Nanobody substitutions against a ribonuclease P protein

The target was the ribonuclease P protein component from Chloroflexota, or possibly one domain of it.

Target sequence: MRRELRLRRPQDFQRLRREGRVYRRPGLLLSIAPNDLSHNRYGIIVGKRIGNAVQRNRLRRQLRAVLTTFHPQLEPGLDMVWIVQKPLKGQPYPVIVRTVNDLLLQAGLVDGTVIP

Starting nanobody, numbered sequentially rather than by an antibody scheme: QVQLAESGGGLVQPGGSLRLSCSASGGSVEFYKRGWYRQAPGKQRELVASIGYYGSSNTNYADSVKGRFTISRDNVEKRVYLEMNNLKPEDTAVYYCNARRGSSEYWGQGTQVTVSS

A model of the two together, with the target as the first chain:
Amino acid sequence: MRRELRLRRPQDFQRLRREGRVYRRPGLLLSIAPNDLSHNRYGIIVGKRIGNAVQRNRLRRQLRAVLTTFHPQLEPGLDMVWIVQKPLKGQPYPVIVRTVNDLLLQAGLVDGTVIP
Amino acid sequence: QVQLAESGGGLVQPGGSLRLSCSASGGSVEFYKRGWYRQAPGKQRELVASIGYYGSSNTNYADSVKGRFTISRDNVEKRVYLEMNNLKPEDTAVYYCNARRGSSEYWGQGTQVTVSS
């Protein structure tokens, strides 16, 4: 995922925590707020309770790969924070893809298009 | 794609009131800033009122309508309203609703408001 598409500043994560609209599925939370940019930004949170550093880094990489696949389908102008929960740990890649798709559907950001 | 449709326009006497409504379809509009614009013949389209996205309470009004017009939104029904009171002949225009997010912008087709004695 390109560096410019990453949400990285602590104040941006704090803003999403305070102002973001939250959507929930087992294993994953999504917080969304508009930005004033010409592109979307994606933040990923994997807390220490989820696993060791290797397990957390693997989850981050898997989730980034999934979000990269969805990125071209999404209209610009949103900041998104994706928060991993314990039920996602150990799930196969297709389950992660489906969970992301379901949250995007709940938020009205995709129209139910089949995932590639 | 978001599709917007205005309603509630018409002919009214000076001092009268109208309530415009803007319906939205074709996607989630809760993350869009919403607004009402107007265009009189031979003039540029101008902002009348705007309201922030869901979770924001920010509203802005043109100086010429402050105290007379009120914008509001209903996120359940996906509607935006413009309540217009104490209407004046200079308020005569086609009124358009708008939705904006980042570089995306959508307009309705407009509704005519005519204020004439």

All structures and effects on binding were computed, not measured, and may be mistaken.

1. The first mutant carried Y54L, in the nanobody's CDR2, where the tyrosine had rested against R21 on a target strand. The modelled interaction was about as strong as before, and the starting design remained the template, the best design so far and the basis for the next mutant. Leucine only grazed R21. Since shortening the side chain cost so little, the ring's contact with that arginine probably contributed little.

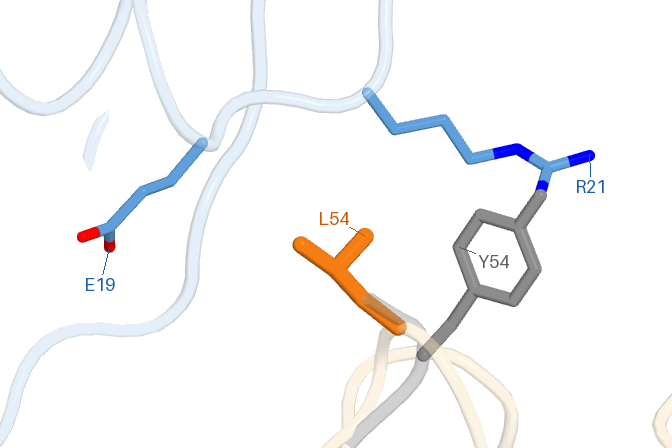
Y54L near target E19 and R21, with the old side chain in gray, the new one in orange and the target's residues in blue. Each close-up shows one of several predicted models, with close polar atoms joined by dashes; the discussion ignores those that don't recur across predictions.

2. Next door in CDR2, Y53 lay against target P34, and Y53F removed its hydroxyl. The modelled interaction got stronger, and this mutant became the template. Phenylalanine kept the contact with P34, while nanobody Y54 gained a hydrogen bond to target E19. Aromatic rings sit well against proline, and the hydroxyl may have been a burden on this nonpolar surface, although the neighbour's new bond could also have helped.

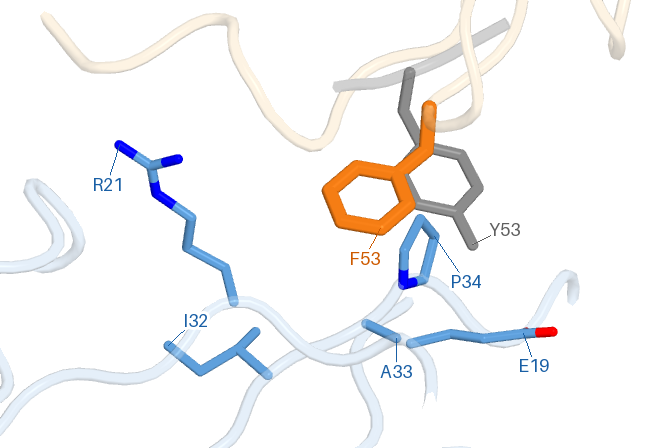
Y53F with target E19, R21, I32, A33 and P34.

3. R101L changed a CDR3 arginine that hydrogen-bonded to the backbone of target E75 and P76 and leaned on G77 and L78. By the model, the mutant was about as likely to bind as the template, and it was not kept. Leucine could make no side-chain hydrogen bonds, but it still covered G77 and L78 and also reached P34, while nanobody F53 picked up target A33. Extra nonpolar contact apparently made up for the lost polar bonds.

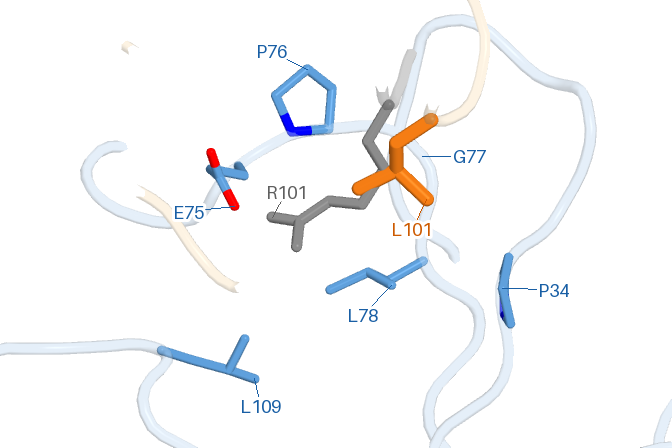
R101L with target P34, E75, P76, G77, L78 and L109.

4. This mutant combined Y32T in CDR1 with S103Q and S104A in CDR3. Y32 had formed a hydrogen bond to target E75, whereas S103 only brushed P76 and S104 only brushed E75 and P76. It was expected to be a much weaker binder and was dropped. No reliable bound arrangement emerged, so the new contacts could not be read. Loss of the tyrosine's bond was a plausible cause, but the three substitutions could not be separated here.

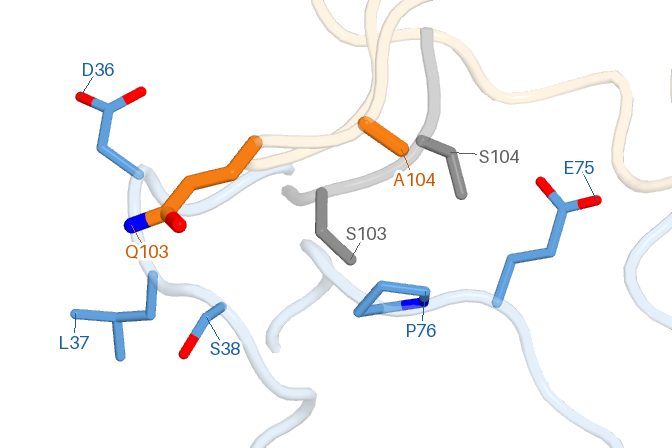
S103Q and S104A with target D36, L37, S38, E75 and P76.

5. G102A added a methyl group in CDR3, where glycine had made only glancing contact with target loop residues L37, P76 and G77. The mutant was more likely to bind, by the model, and took over as the template, now carrying Y53F and G102A. Alanine settled against P76. Its methyl probably filled a small gap beside the proline ring, and because alanine allows fewer backbone conformations than glycine, it may also have steadied the loop.

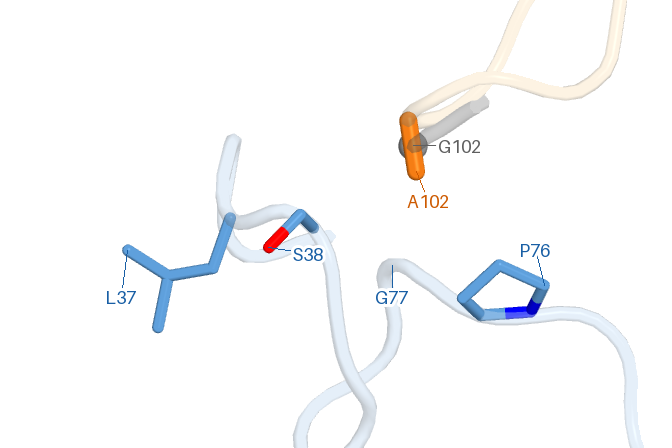
G102A with target L37, S38, P76 and G77.

6. F31M replaced a CDR1 ring that nestled among target R21, Y23, I32 and L78, all on strands, and the loop residue L109. The modelled interaction got much weaker, so the template stood. Methionine still reached R21, I32 and L78 but lost Y23 and L109, and nanobody E30 no longer lay against R21. Being hydrophobic was evidently not enough: a slender, flexible chain seemed unable to fill this site as a flat ring did.

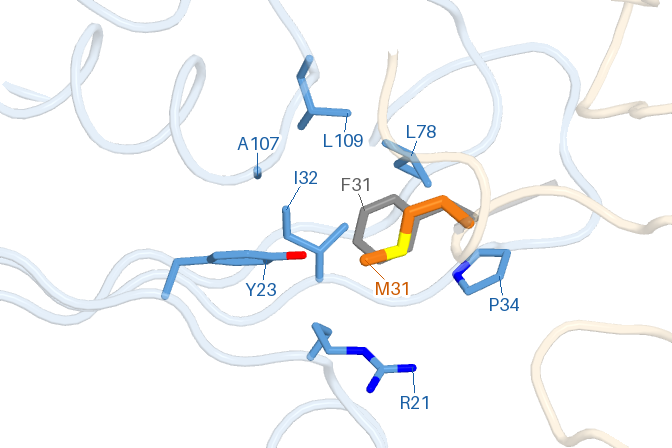
F31M with target R21, Y23, I32, P34, L78, A107 and L109.

7. Y32N, made alone, exchanged the CDR1 tyrosine that hydrogen-bonded to target E75 for a shorter polar residue. By the model, this mutant was far less likely to bind, and it was set aside. Its position on the target was too uncertain to assign contacts. Asparagine can donate hydrogen bonds, but it probably lacked the reach to replace the tyrosine hydroxyl. The result also made Y32T a stronger suspect in mutant 4.

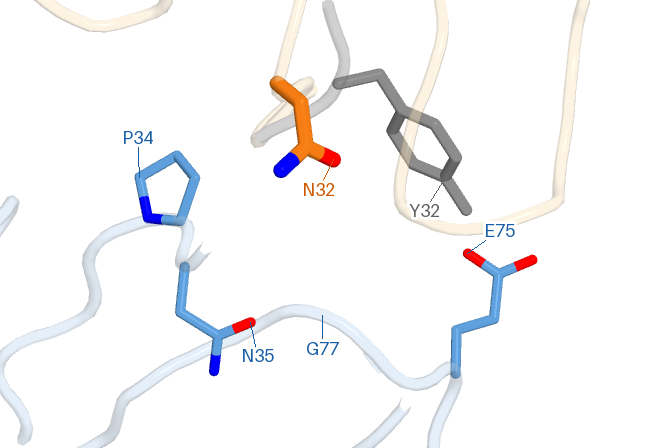
Y32N with target P34, N35, E75 and G77.

8. G27I and E30Q in CDR1 were made together with A102H in CDR3. G27 had no consistent contact with the target, and A102 sat against target P76. E30 lay along target R21, formed a salt bridge with it and hydrogen-bonded to Y23. The mutant was expected to be a weaker binder and was not carried forward. I27 only skimmed target E75, Q30 bonded to the backbone of A107 instead of its former partners, and H102 left P76 for D36 and L37, bonding to the D36 backbone. Nanobody S28 lost contact with target G108, and nanobody R101 and Y106 lost their hydrogen bonds to target E75. Removing the charge at 30 or enlarging 102 could each have hurt, but no single substitution could be blamed.

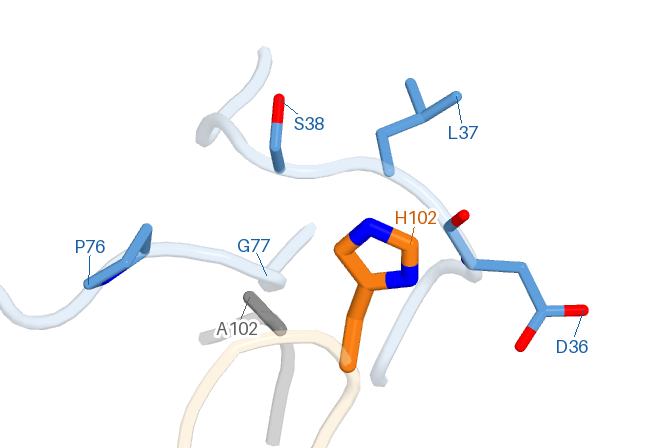
A102H with target D36, L37, S38, P76 and G77.

9. A102T put a branched, polar side chain in place of the alanine that touched target P76. The modelled interaction weakened, and alanine stayed. Threonine made a hydrogen bond to the backbone of target L37 but gave up the contact with P76. Like histidine before it, it favored the other target loop, suggesting that a small nonpolar fit against the proline was worth more than a new backbone bond.

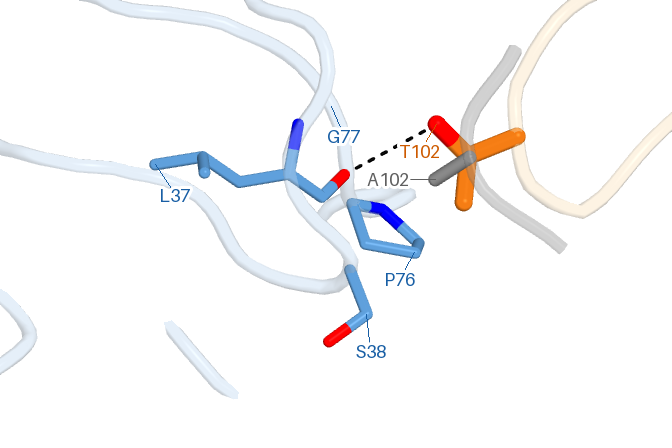
A102T with target L37, S38, P76 and G77.

10. S104T added a methyl to a CDR3 serine that had only slight contact with target E75 and P76. The modelled interaction was essentially unchanged, as was the template. Threonine touched the same residues just as lightly, which suggested that this position lay at the rim of the interface.

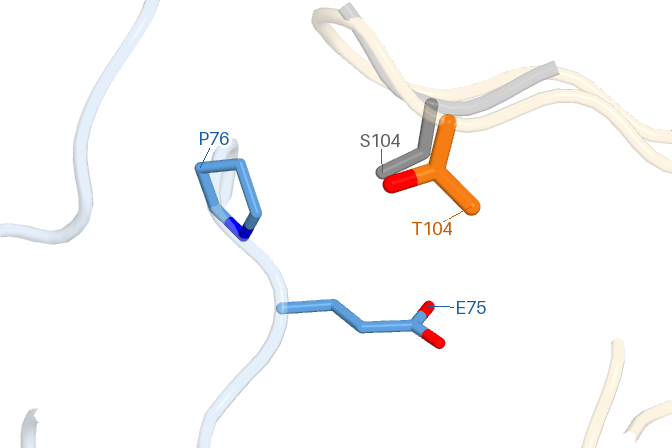
S104T with target E75 and P76.

11. S104H placed a ring at the same position, where serine had skimmed target E75 and P76. The mutant was expected to bind about as well as the template and was not adopted. Histidine did make fuller contact with both residues. The contacts did not explain why this brought no gain, a reminder that touching more of a target need not improve a design.

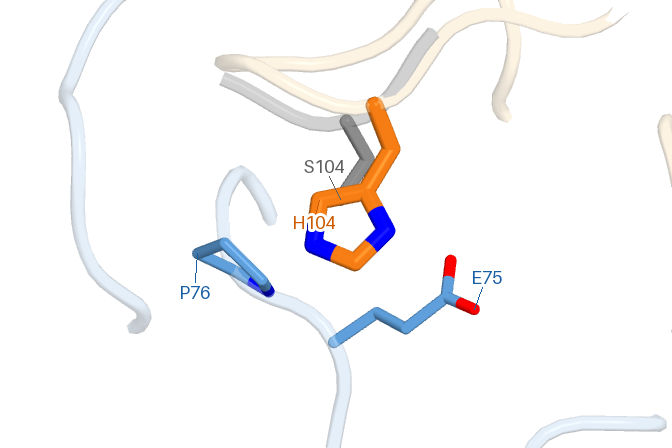
S104H with target E75 and P76.

12. F31S swapped the CDR1 ring lying among target R21, Y23, I32, L78 and L109 for a small polar side chain. This was expected to be a far weaker binder, and F31 was retained. The prediction gave no dependable placement on the target. Serine would presumably have left the largely hydrophobic site unfilled, removing an anchor for the nanobody.

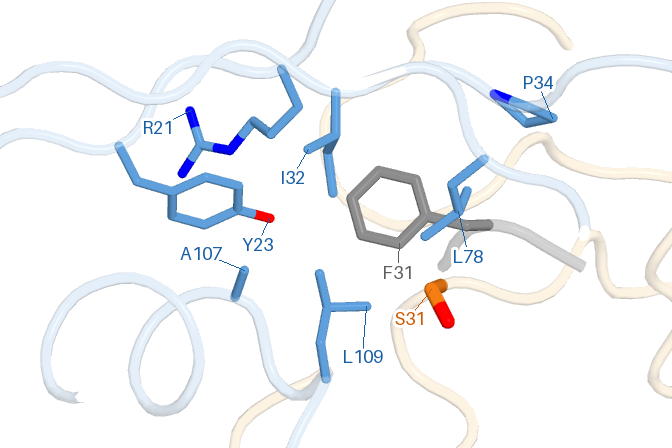
F31S with target R21, Y23, I32, P34, L78, A107 and L109.

13. F31W offered a larger aromatic group to the same site, where phenylalanine contacted target R21, Y23, I32, L78 and L109. The mutant was much less likely to bind, by the model, and was discarded. Again the complex was too uncertain to interpret. The indole may have been too bulky, and together with methionine and serine it suggested a site closely matched to phenylalanine in size and shape.

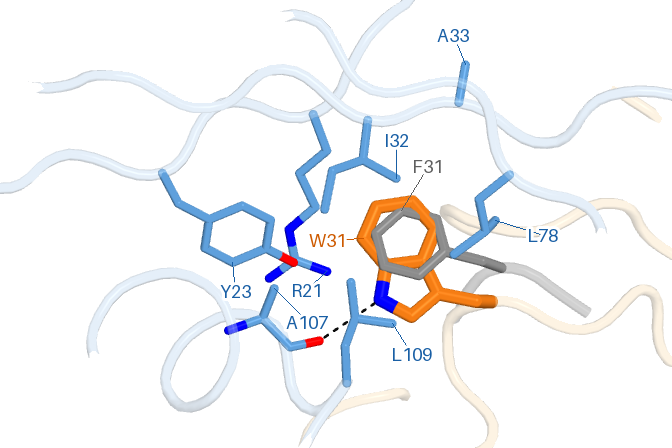
F31W with target R21, Y23, I32, A33, L78, A107 and L109.

14. S28V changed a CDR1 serine that sat against G108, in a target loop just after a helix. The modelled interaction became much weaker, leaving the template in place. Valine still touched G108, but farther away nanobody R101 lost its bond to the backbone of target E75 and its contact with G77, and nanobody Y106 lost its bond to E75. A branched side chain close to the target backbone may have shifted the nanobody enough to loosen CDR3.

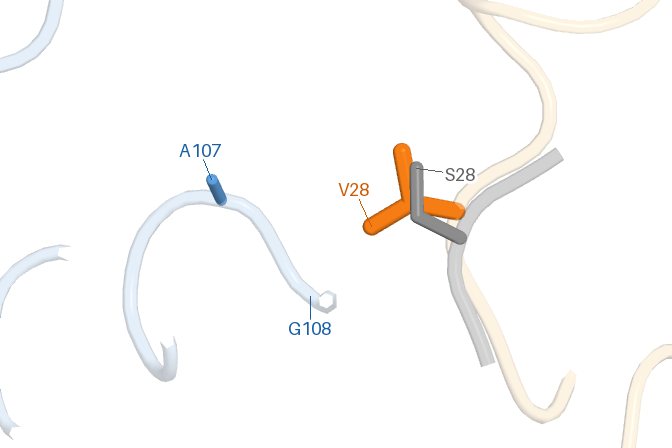
S28V with target A107 and G108.

15. S28Y put an aromatic side chain where serine met target G108. By the model, binding was far less likely, and serine was kept. No trustworthy complex was obtained. Tyrosine has a hydroxyl and valine does not, yet both fared badly, so limited room seemed a better explanation than loss of polarity alone.

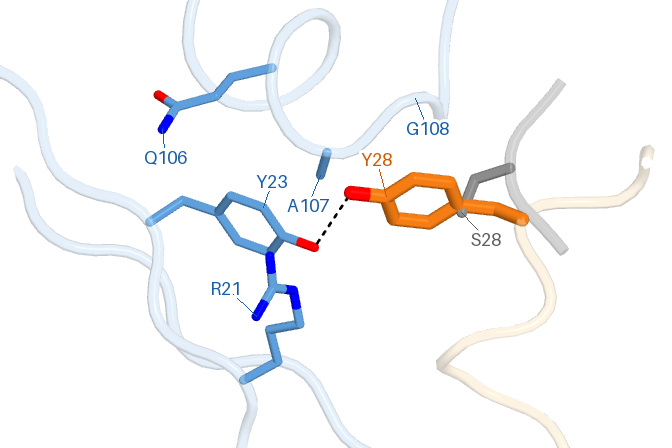
S28Y with target R21, Y23, Q106, A107 and G108.

16. E30D, Y54L and R101L changed all three CDRs at once. E30 had lain along target R21, salt-bridged to it and hydrogen-bonded to Y23. Y54 had touched and hydrogen-bonded to target E19, on a helix, and R101 had bonded to the backbone of target E75 and P76 while covering G77 and L78. The mutant was expected to be a stronger binder and became the template. D30 kept only the salt bridge, L54 rested on E19, and L101 stayed against G77 and L78. Nanobody F31 lost contact with target R21, and nanobody Y106 lost its bond to target E75. These contacts did not account for the gain. Each leucine had been neutral alone on an earlier template, but E30D was never tested alone, so the credit belonged to the combination.

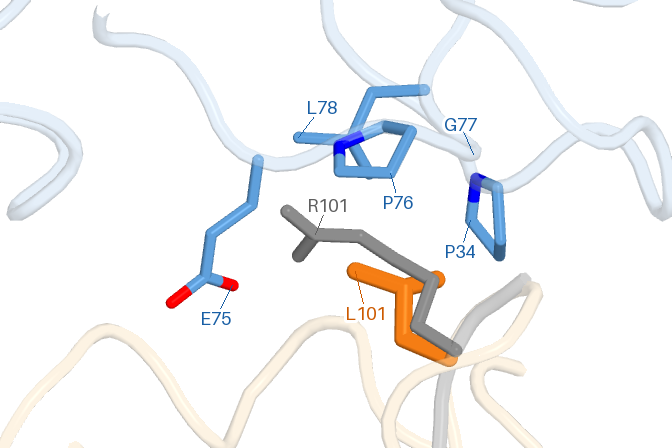
R101L with target P34, E75, P76, G77 and L78.

17. Y32A cut back the CDR1 tyrosine, which in this template both hydrogen-bonded to target E75 and lay against it. The modelled interaction got weaker, and the substitution was not kept. Alanine made no lasting contact with the target, and nanobody L101 lost target G77. As with asparagine and threonine, the shorter side chain probably could not reach E75, and the ring may also have helped to position CDR3.

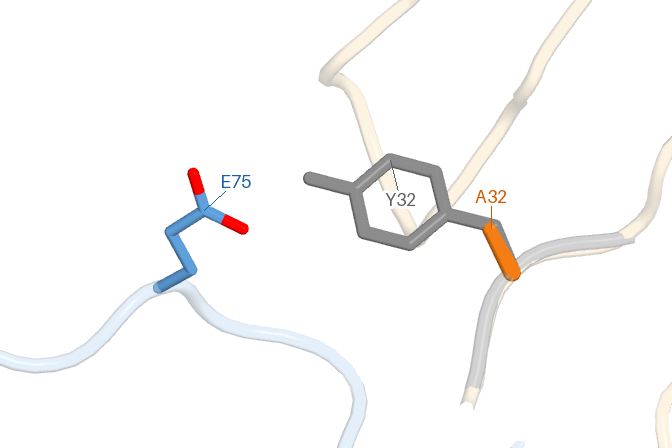
Y32A with target E75.

The best design overall was mutant 16, carrying E30D, Y53F, Y54L, R101L and G102A. It was expected to be a much stronger binder than the starting nanobody, and its interface was predicted with confidence.

Final sequence: QVQLAESGGGLVQPGGSLRLSCSASGGSVDFYKRGWYRQAPGKQRELVASIGFLGSSNTNYADSVKGRFTISRDNVEKRVYLEMNNLKPEDTAVYYCNARLASSEYWGQGTQVTVSS

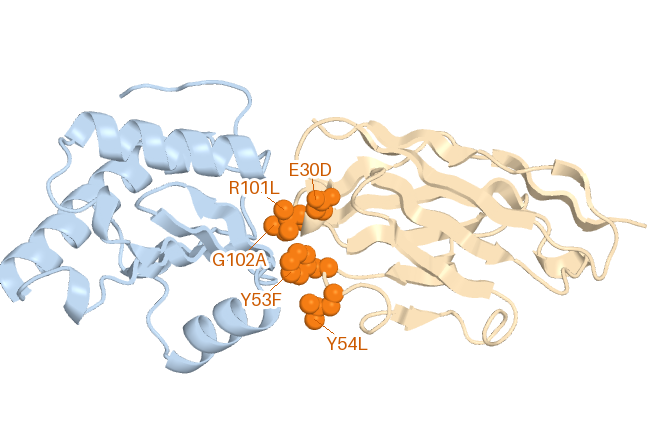
The whole final complex, with the target in pale blue, the nanobody in pale orange and the side chains that differ from the start as orange spheres.

Against this target, the predictions favored a mostly nonpolar interface with a few well-placed polar contacts. CDR1 was the most demanding part. Phenylalanine at nanobody position 31 fitted target Y23, I32, L78 and L109, and tyrosine at 32 reached target E75. Every improved design also kept an acidic residue at 30, able to pair with target R21, although that charge was never tested in isolation. Elsewhere the predictions favored phenylalanine at 53, against target R21, A33 and P34, and a small nonpolar alanine at 102, against target P76. Leucine served at 54, beside target E19, and at 101, over target G77 and L78, while 104 tolerated change without benefit. The substitutions to avoid, by the model, were replacing F31 even with another hydrophobic residue, shortening Y32, enlarging S28, and putting a larger polar side chain at 102.